# Substitutions in a nanobody against a PTS subunit IIA

The target is the PTS lactose/cellobiose transporter subunit IIA of *Latilactobacillus curvatus*.

Target sequence: MENMEEISFNIITYSGQAKANVMAAIDASRKFTGDKAEIEALVTEARNHLKTAQESHFKVLSQYAKDQVNIIDPLYMHAEDQMMSAETFLDFANELIETNIALYELRGRLK

Starting nanobody, numbered sequentially like the target: QVQLVESGGGLAKPGGSLRLSCVATGTFSRRLLMGWYRQAPGKDRELVAEIFYYGMTNYADSVKGRFTISRDDAKNAVYLQMSDLKSEDTAVYYCNILVSRRARGGRIFRAYWGQGTRVTVSS

Structure prediction before any mutation:
Amino acid sequence: MENMEEISFNIITYSGQAKANVMAAIDASRKFTGDKAEIEALVTEARNHLKTAQESHFKVLSQYAKDQVNIIDPLYMHAEDQMMSAETFLDFANELIETNIALYELRGRLK
Amino acid sequence: QVQLVESGGGLAKPGGSLRLSCVATGTFSRRLLMGWYRQAPGKDRELVAEIFYYGMTNYADSVKGRFTISRDDAKNAVYLQMSDLKSEDTAVYYCNILVSRRARGGRIFRAYWGQGTRVTVSS
């Protein structure tokens, strides 16, 4: 098993990077002018960072499942919380981005 | 209490296919690690395949490219599609679900196992 402290910091780091990209994507969607390319790139990058965090998380879970050994590591638990927070945030942000795009389209019709 | 109901085992010829199914009762969290293990006579139980809720999978080297694990969270089910079966795949196959809960400063795991379903591949 790799160093748990290093794995935990990697999970935290990539989860944070995913959240930052999600926030940037939401901001871009508020400024949407008809081209989705920037929004899509930011969401894709967020999902890729999240996937990197999930890969590290899966290595830990699969090892502990095989050995059925409890995890007693507050740093790892914090890392898992951050990853799951990022997962939820991305799911919700996708809905918010769709709404912002729809608002842009509606405003165009009102003009 | 989680209970696992396995099905789909049986006799197959080399090159054949079988599909194993395992349905869990007593749903906990969608954040389950589900898997299949197998035990041949006189050997230790070994991991065959596992899948976690975000879709990542792990396969034993001996089954990569031939077996596919999948899950259906609505049914609390995990499946193992076995193709290109070989005599060395003969074993009792066990469904496994790893459930966890948070405890002070950590995470406690509890594994649930099915009773096993026999797969026999004879030439």

All structures and binding effects described here are computed predictions, not measurements.

## 1. Positions 106 and 109

The starting nanobody is the initial template, the best design so far. This variant changes G to I at position 106 and F to R at position 109, both in CDR3. G106 only grazes the target, while F109 rests against target L61, Y64 and I71 and hydrogen-bonds to N70 through its backbone.

Predicted binding is much weaker, and the template stays. No reliable pose emerges, though a charge may be unwelcome among these hydrophobic residues.

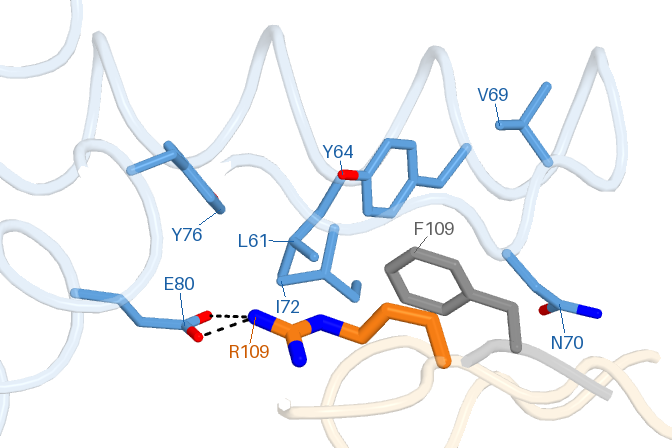
F to R at position 109 near target L61, Y64 and N70, with the old side chain gray, the new one orange and target residues blue. Only one of the repeated predictions is pictured each time, with dashes for its possible hydrogen bonds; only those that persist from model to model count as bonds in the text.

## 2. Positions 52 and 108

The substitutions are F to G at position 52 (CDR2) and I to Y at position 108 (CDR3). F52 lies against target H57, F58 and L61, and I108 against N70.

The pair is predicted to be neutral and is not kept. Both new residues make only glancing contact, but the nanobody's L33 now meets target L61 and its E50 hydrogen-bonds to S62, perhaps compensating.

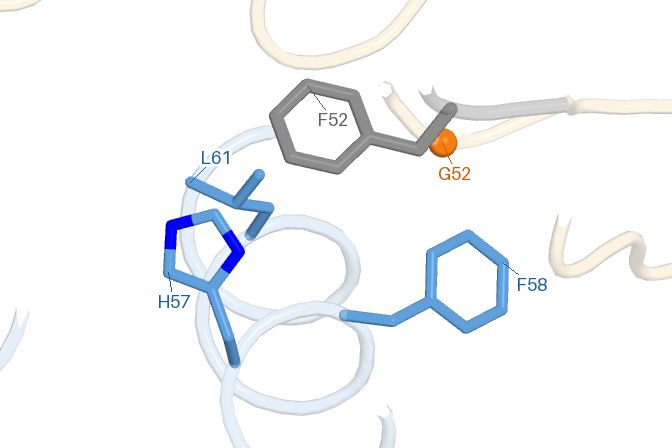
F to G at position 52, with target H57, F58 and L61.

## 3. Position 106

Here G to I at position 106 comes alone. The glycine skims target I71, I72 and M77.

Predicted affinity is essentially unchanged, so the template stands. I106 settles against target I72. Since isoleucine is tolerated, R109 probably caused the loss in variant 1.

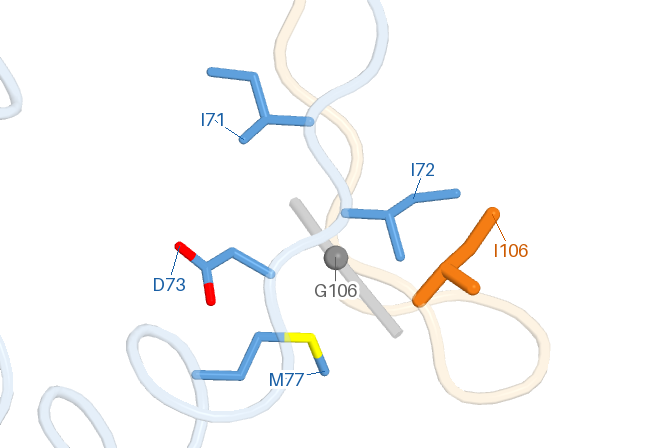
G to I at position 106, with target I71, I72 and M77.

## 4. Position 31

R to Y at position 31 replaces a CDR1 arginine that leans on target M84.

The result is a predicted loss, and R31 stays. Y31 finds no lasting contact, and CDR2 loses some packing against target H57 and F58. The tyrosine may unsettle that neighboring loop.

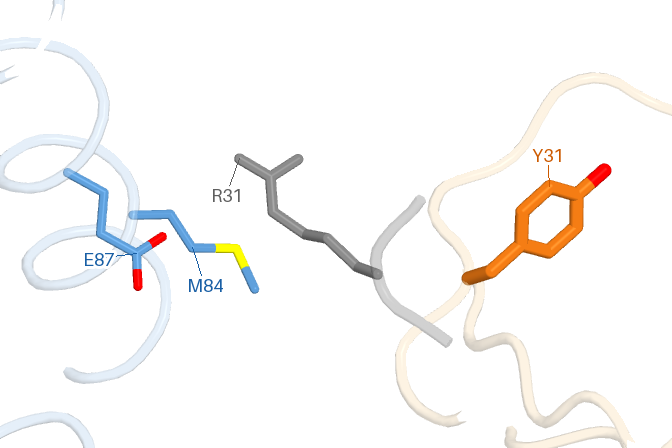
R to Y at position 31, with target M84 and E87.

## 5. Positions 54 and 105

This variant combines Y to L at position 54 (CDR2) with G to N at position 105 (CDR3). Y54 packs and hydrogen-bonds with target Q54, H57 and F58. G105 only brushes the stretch around target I72 and M77.

Predicted affinity decreases, and both are dropped. Leucine cannot form tyrosine's side-chain hydrogen bonds, and asparagine may restrict the loop, but with no dependable pose the cause is uncertain.

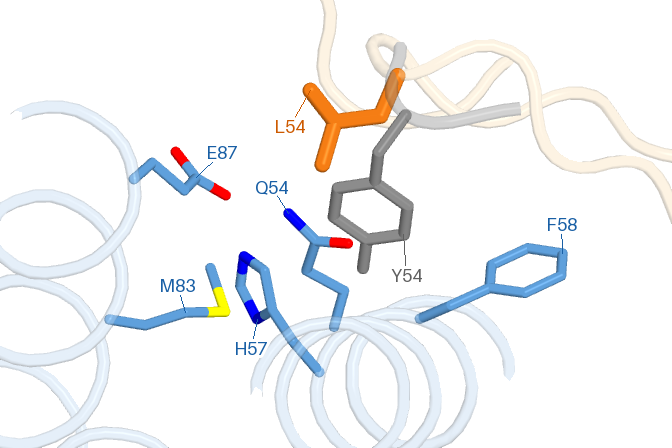
Y to L at position 54, with target Q54, H57 and F58.

## 6. Positions 54 and 100

Y to R at position 54 is paired with S to R at position 100. Y54 sits against target Q54, H57 and F58, while S100, in CDR3, has no stable partner.

Predicted binding is stronger, and this variant becomes the template. R54 lies along target E87 and forms a salt bridge with D91, while R100 forms one with E80. The pose shifts, bringing the nanobody's L32 and L33 onto target L61 and breaking the salt bridge between its R102 and target D81. Positive charge plausibly suits this acidic helix, although neither substitution can be credited separately.

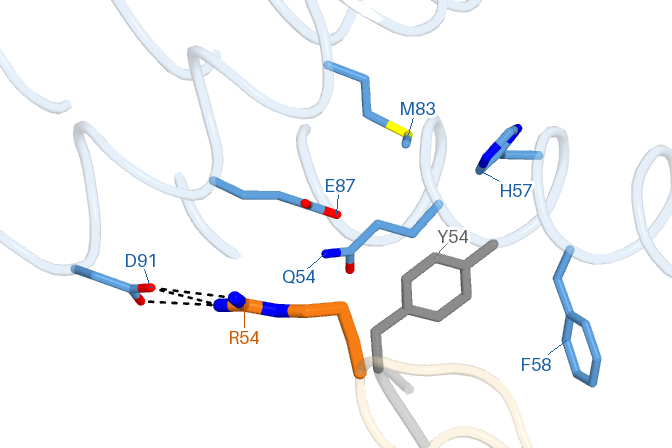
Y to R at position 54, with target Q54, H57, E87 and D91.

## 7. Position 56

M to L at position 56 alters a CDR2 residue touching target Q54, E55 and F58.

Predicted binding holds level, and M56 is retained. Leucine still covers target E55 and F58, so either hydrophobic side chain seems adequate.

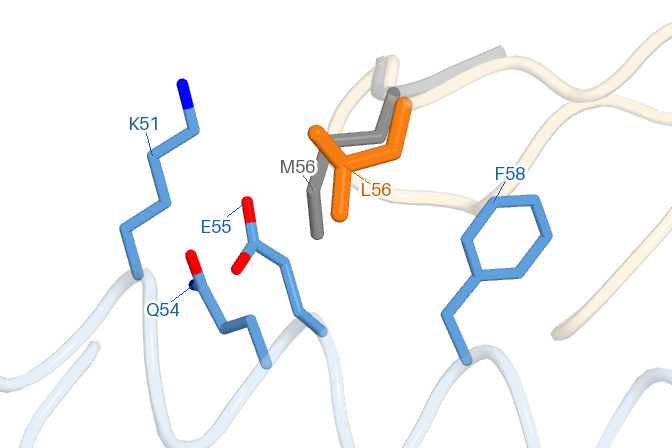
M to L at position 56, with target Q54, E55 and F58.

## 8. Positions 58 and 100

The changes are N to F at position 58 (CDR2) and R to K at position 100. The nanobody's N58 touches target F58, and R100 packs and pairs with target E80.

Together they are predicted to be deleterious, leaving the template in place. The new phenylalanine still meets target F58, and K100 keeps the salt bridge while packing against M77 instead. CDR2 loses packing with target Q54, but the contacts do not reveal which substitution is responsible.

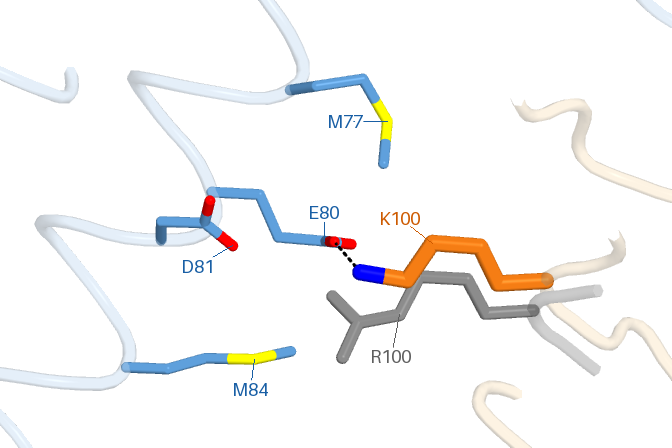
R to K at position 100, with target M77, E80 and D81.

## 9. Position 107

R to Q at position 107 removes a CDR3 charge. R107 forms salt bridges with target E80 and D81 and lies against I72 and M77.

The substitution is predicted to be neutral and is not adopted. Q107 keeps only the M77 contact. Those salt bridges appear dispensable, possibly because R100 already supplies positive charge nearby.

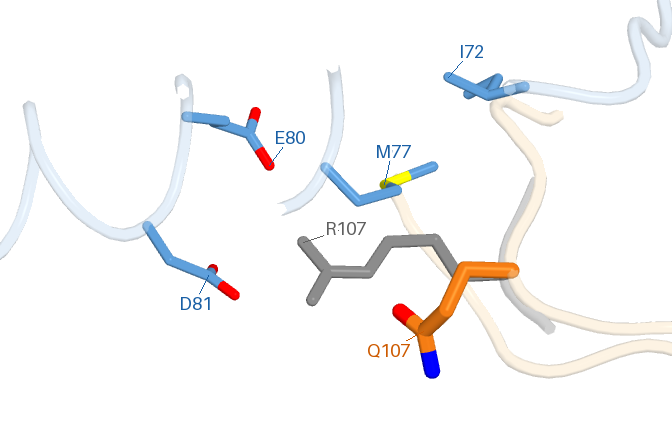
R to Q at position 107, with target M77, E80 and D81.

## 10. Position 109

Next comes F to L at position 109. In this template F109 nestles among target L61, Y64, I72, Y76 and E80, with a hydrogen bond between its backbone and that of N70.

Predicted binding is weaker, so F109 remains. Leucine touches only target L61 and Y64 and loses the backbone bond, while the nanobody's R107 loses its salt bridge to E80. CDR3 may be less securely anchored.

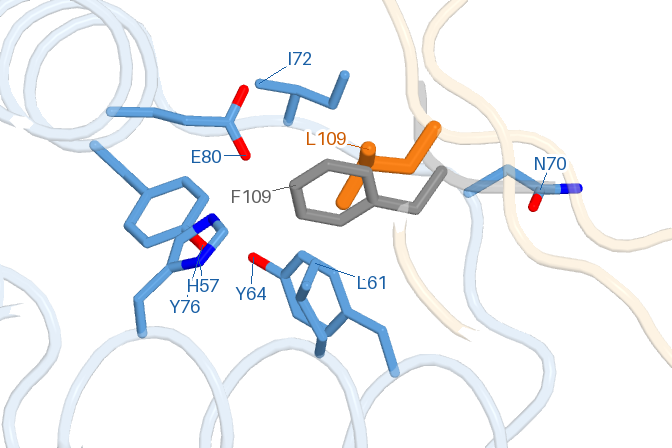
F to L at position 109, with target L61, Y64, N70 and Y76.

## 11. Position 52

F to S at position 52 removes a ring that contacts target Q54, H57, F58 and L61.

Predicted affinity increases, making this the new template. S52 touches only target F58, and packing against S62 passes from the nanobody's L33 to its E50. These contacts do not readily explain the gain, though the ring is evidently unnecessary.

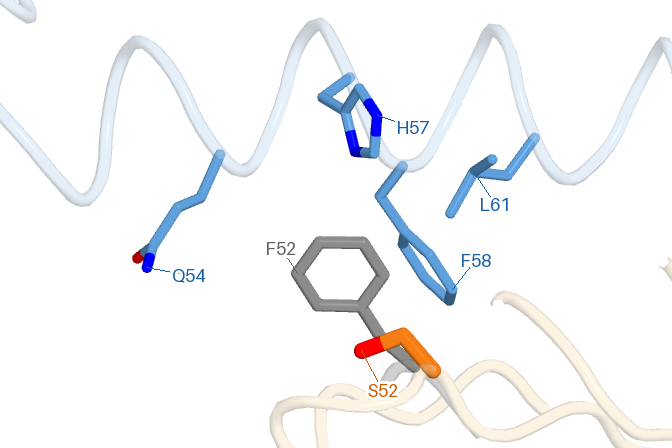
F to S at position 52, with target H57, F58 and L61.

## 12. Positions 107 and 109

R to W at position 107 accompanies F to H at position 109. R107 pairs with target E80 and D81 and bonds to the I72 backbone. F109 occupies the pocket around target Y64 and Y76 and bonds to the N70 backbone.

This brings a predicted loss, and neither is carried forward. W107 hardly reaches the target. H109 hydrogen-bonds to target E80 but leaves L61 and Y64. Both backbone bonds disappear, which may loosen the loop.

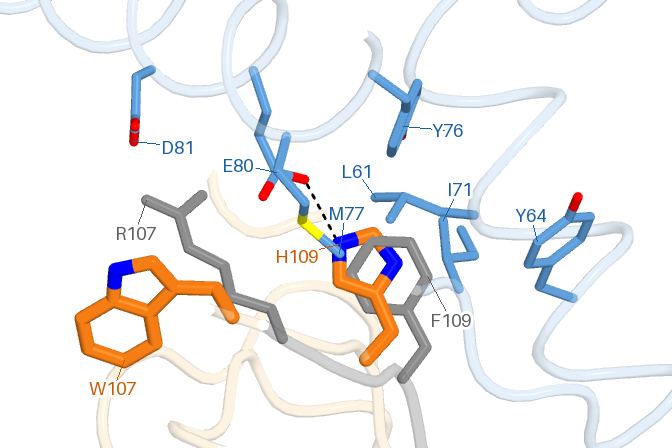
R to W at position 107 and F to H at position 109, with target Y64, Y76, M77 and E80.

## 13. Positions 50 and 109

This variant has E to N at position 50 (CDR2) and F to V at position 109. E50 contacts target F58 and hydrogen-bonds to S62, while F109 spans the pocket from target L61 to E80.

Predicted affinity barely moves, and the template is unchanged. N50 preserves the bond to target S62. V109 touches Y64 and I72 and keeps the backbone bond to N70, which may make its smaller size tolerable.

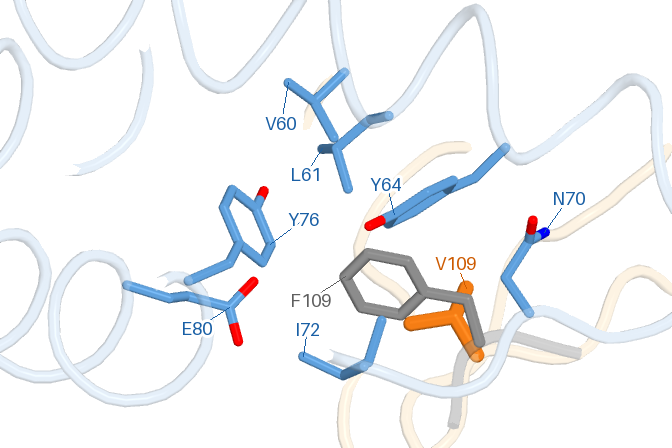
F to V at position 109, with target L61, Y64, N70 and I72.

## 14. Position 109

F to V at position 109 now appears alone, again replacing the ring that sits among target L61, Y64 and Y76.

It is predicted to be neutral, and F109 stays. Valine here contacts target I71 and M77 and bonds to the I71 backbone. Its β-branched shape favors extended backbones, which might explain why it retains a backbone pairing that leucine loses.

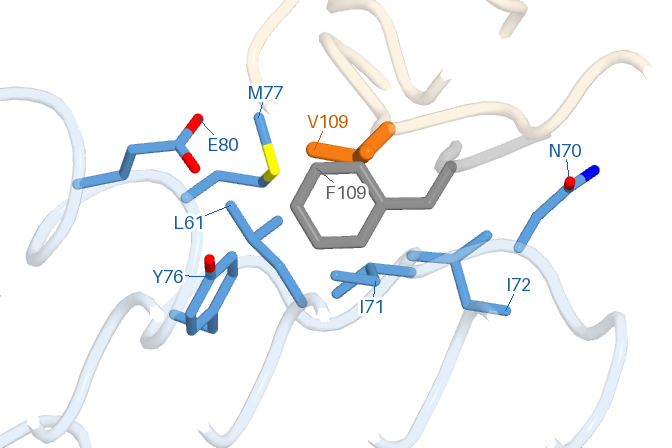
F to V at position 109, with target N70, I71 and M77.

## 15. Position 109

F to Y at position 109 adds a hydroxyl to the ring lying against target L61, Y64, I72, Y76 and E80.

The substitution is predicted to be beneficial and joins the template. Y109 preserves that packing and the backbone bond to target N70, and adds hydrogen bonds to Y76 and E80. The hydroxyl likely satisfies the polar edge of an otherwise hydrophobic pocket.

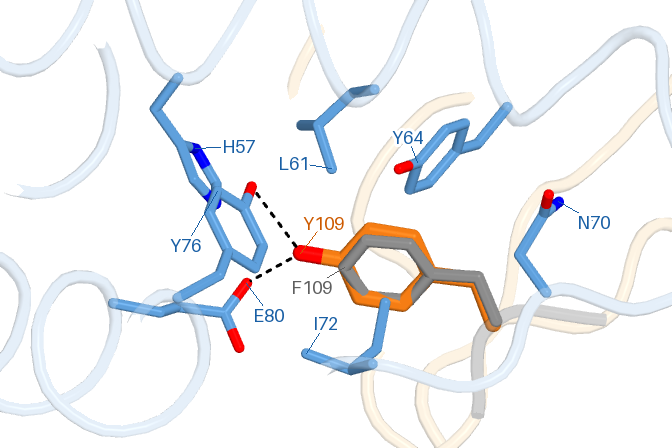
F to Y at position 109, with target Y64, Y76 and E80.

## 16. Position 52

S to I at position 52 enlarges a residue that touches only target F58.

Predicted binding is about the same, so S52 is kept. Isoleucine also reaches target L61, but extra hydrophobic contact here apparently adds little.

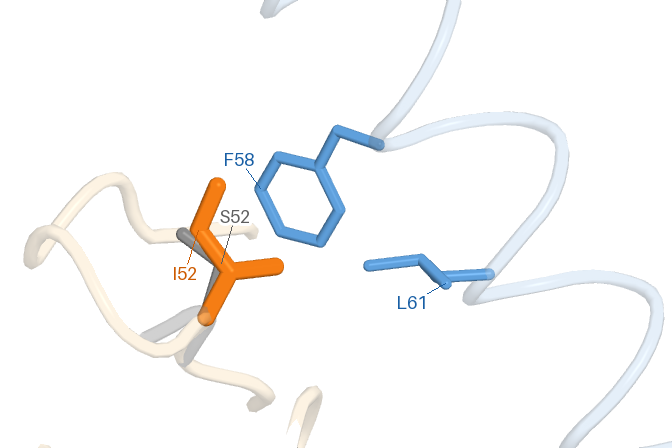
S to I at position 52, with target F58 and L61.

## 17. Positions 32 and 53

The substitutions are L to Y at position 32 (CDR1) and Y to R at position 53 (CDR2). L32 rests on target L61, while Y53 lies against M84 and E87 and hydrogen-bonds to E87.

Predicted affinity decreases, and the template stays. Y32 extends to target H57, E80 and M84, and R53 forms a salt bridge with E87. These added contacts do not explain the loss, which could stem from either substitution.

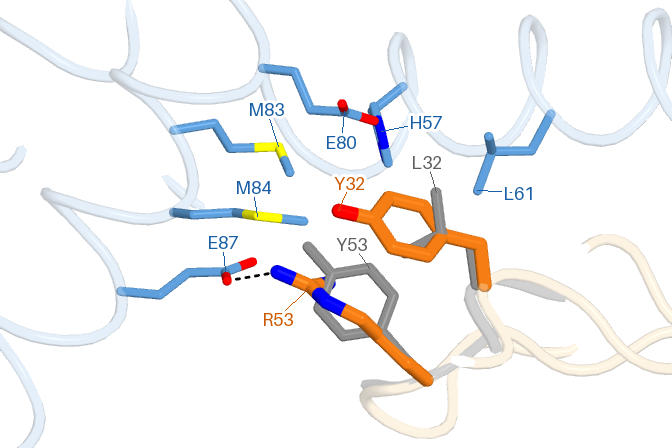
L to Y at position 32 and Y to R at position 53, with target L61, M84 and E87.

## What this target wants from a binder

The best design comes from variant 15 and carries S52, R54, R100 and Y109. Its modelled interface is confident, and its predicted binding is much stronger than that of the starting nanobody.

Final sequence: QVQLVESGGGLAKPGGSLRLSCVATGTFSRRLLMGWYRQAPGKDRELVAEISYRGMTNYADSVKGRFTISRDDAKNAVYLQMSDLKSEDTAVYYCNILVRRRARGGRIYRAYWGQGTRVTVSS

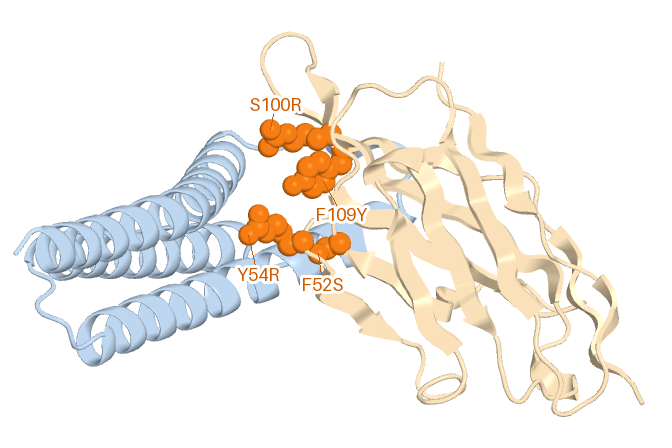
The final complex, with the target pale blue, the nanobody pale orange and side chains that differ from the start as orange spheres.

The predictions favor a CDR3 whose backbone pairs with the target between Q68 and I72. At nanobody position 109 they favor tyrosine, which packs against target L61 and Y64 while hydrogen-bonding to Y76 and E80. Phenylalanine and valine are workable alternatives. They also favor arginines at positions 54 and 100, introduced together, facing target D91 and E80/D81 respectively.

Around target F58 and L61, the nanobody's L32, L33 and M56 supply hydrophobic packing, and serine or isoleucine suits position 52. Nanobody Y53 covers target M84 and E87, and E50 hydrogen-bonds to S62.

The predictions argue against leucine and probably arginine at position 109, tyrosine at position 31 in the starting design, and changes that disrupt CDR3's backbone pairing. Extra bulk or another salt bridge does not by itself ensure a predicted gain.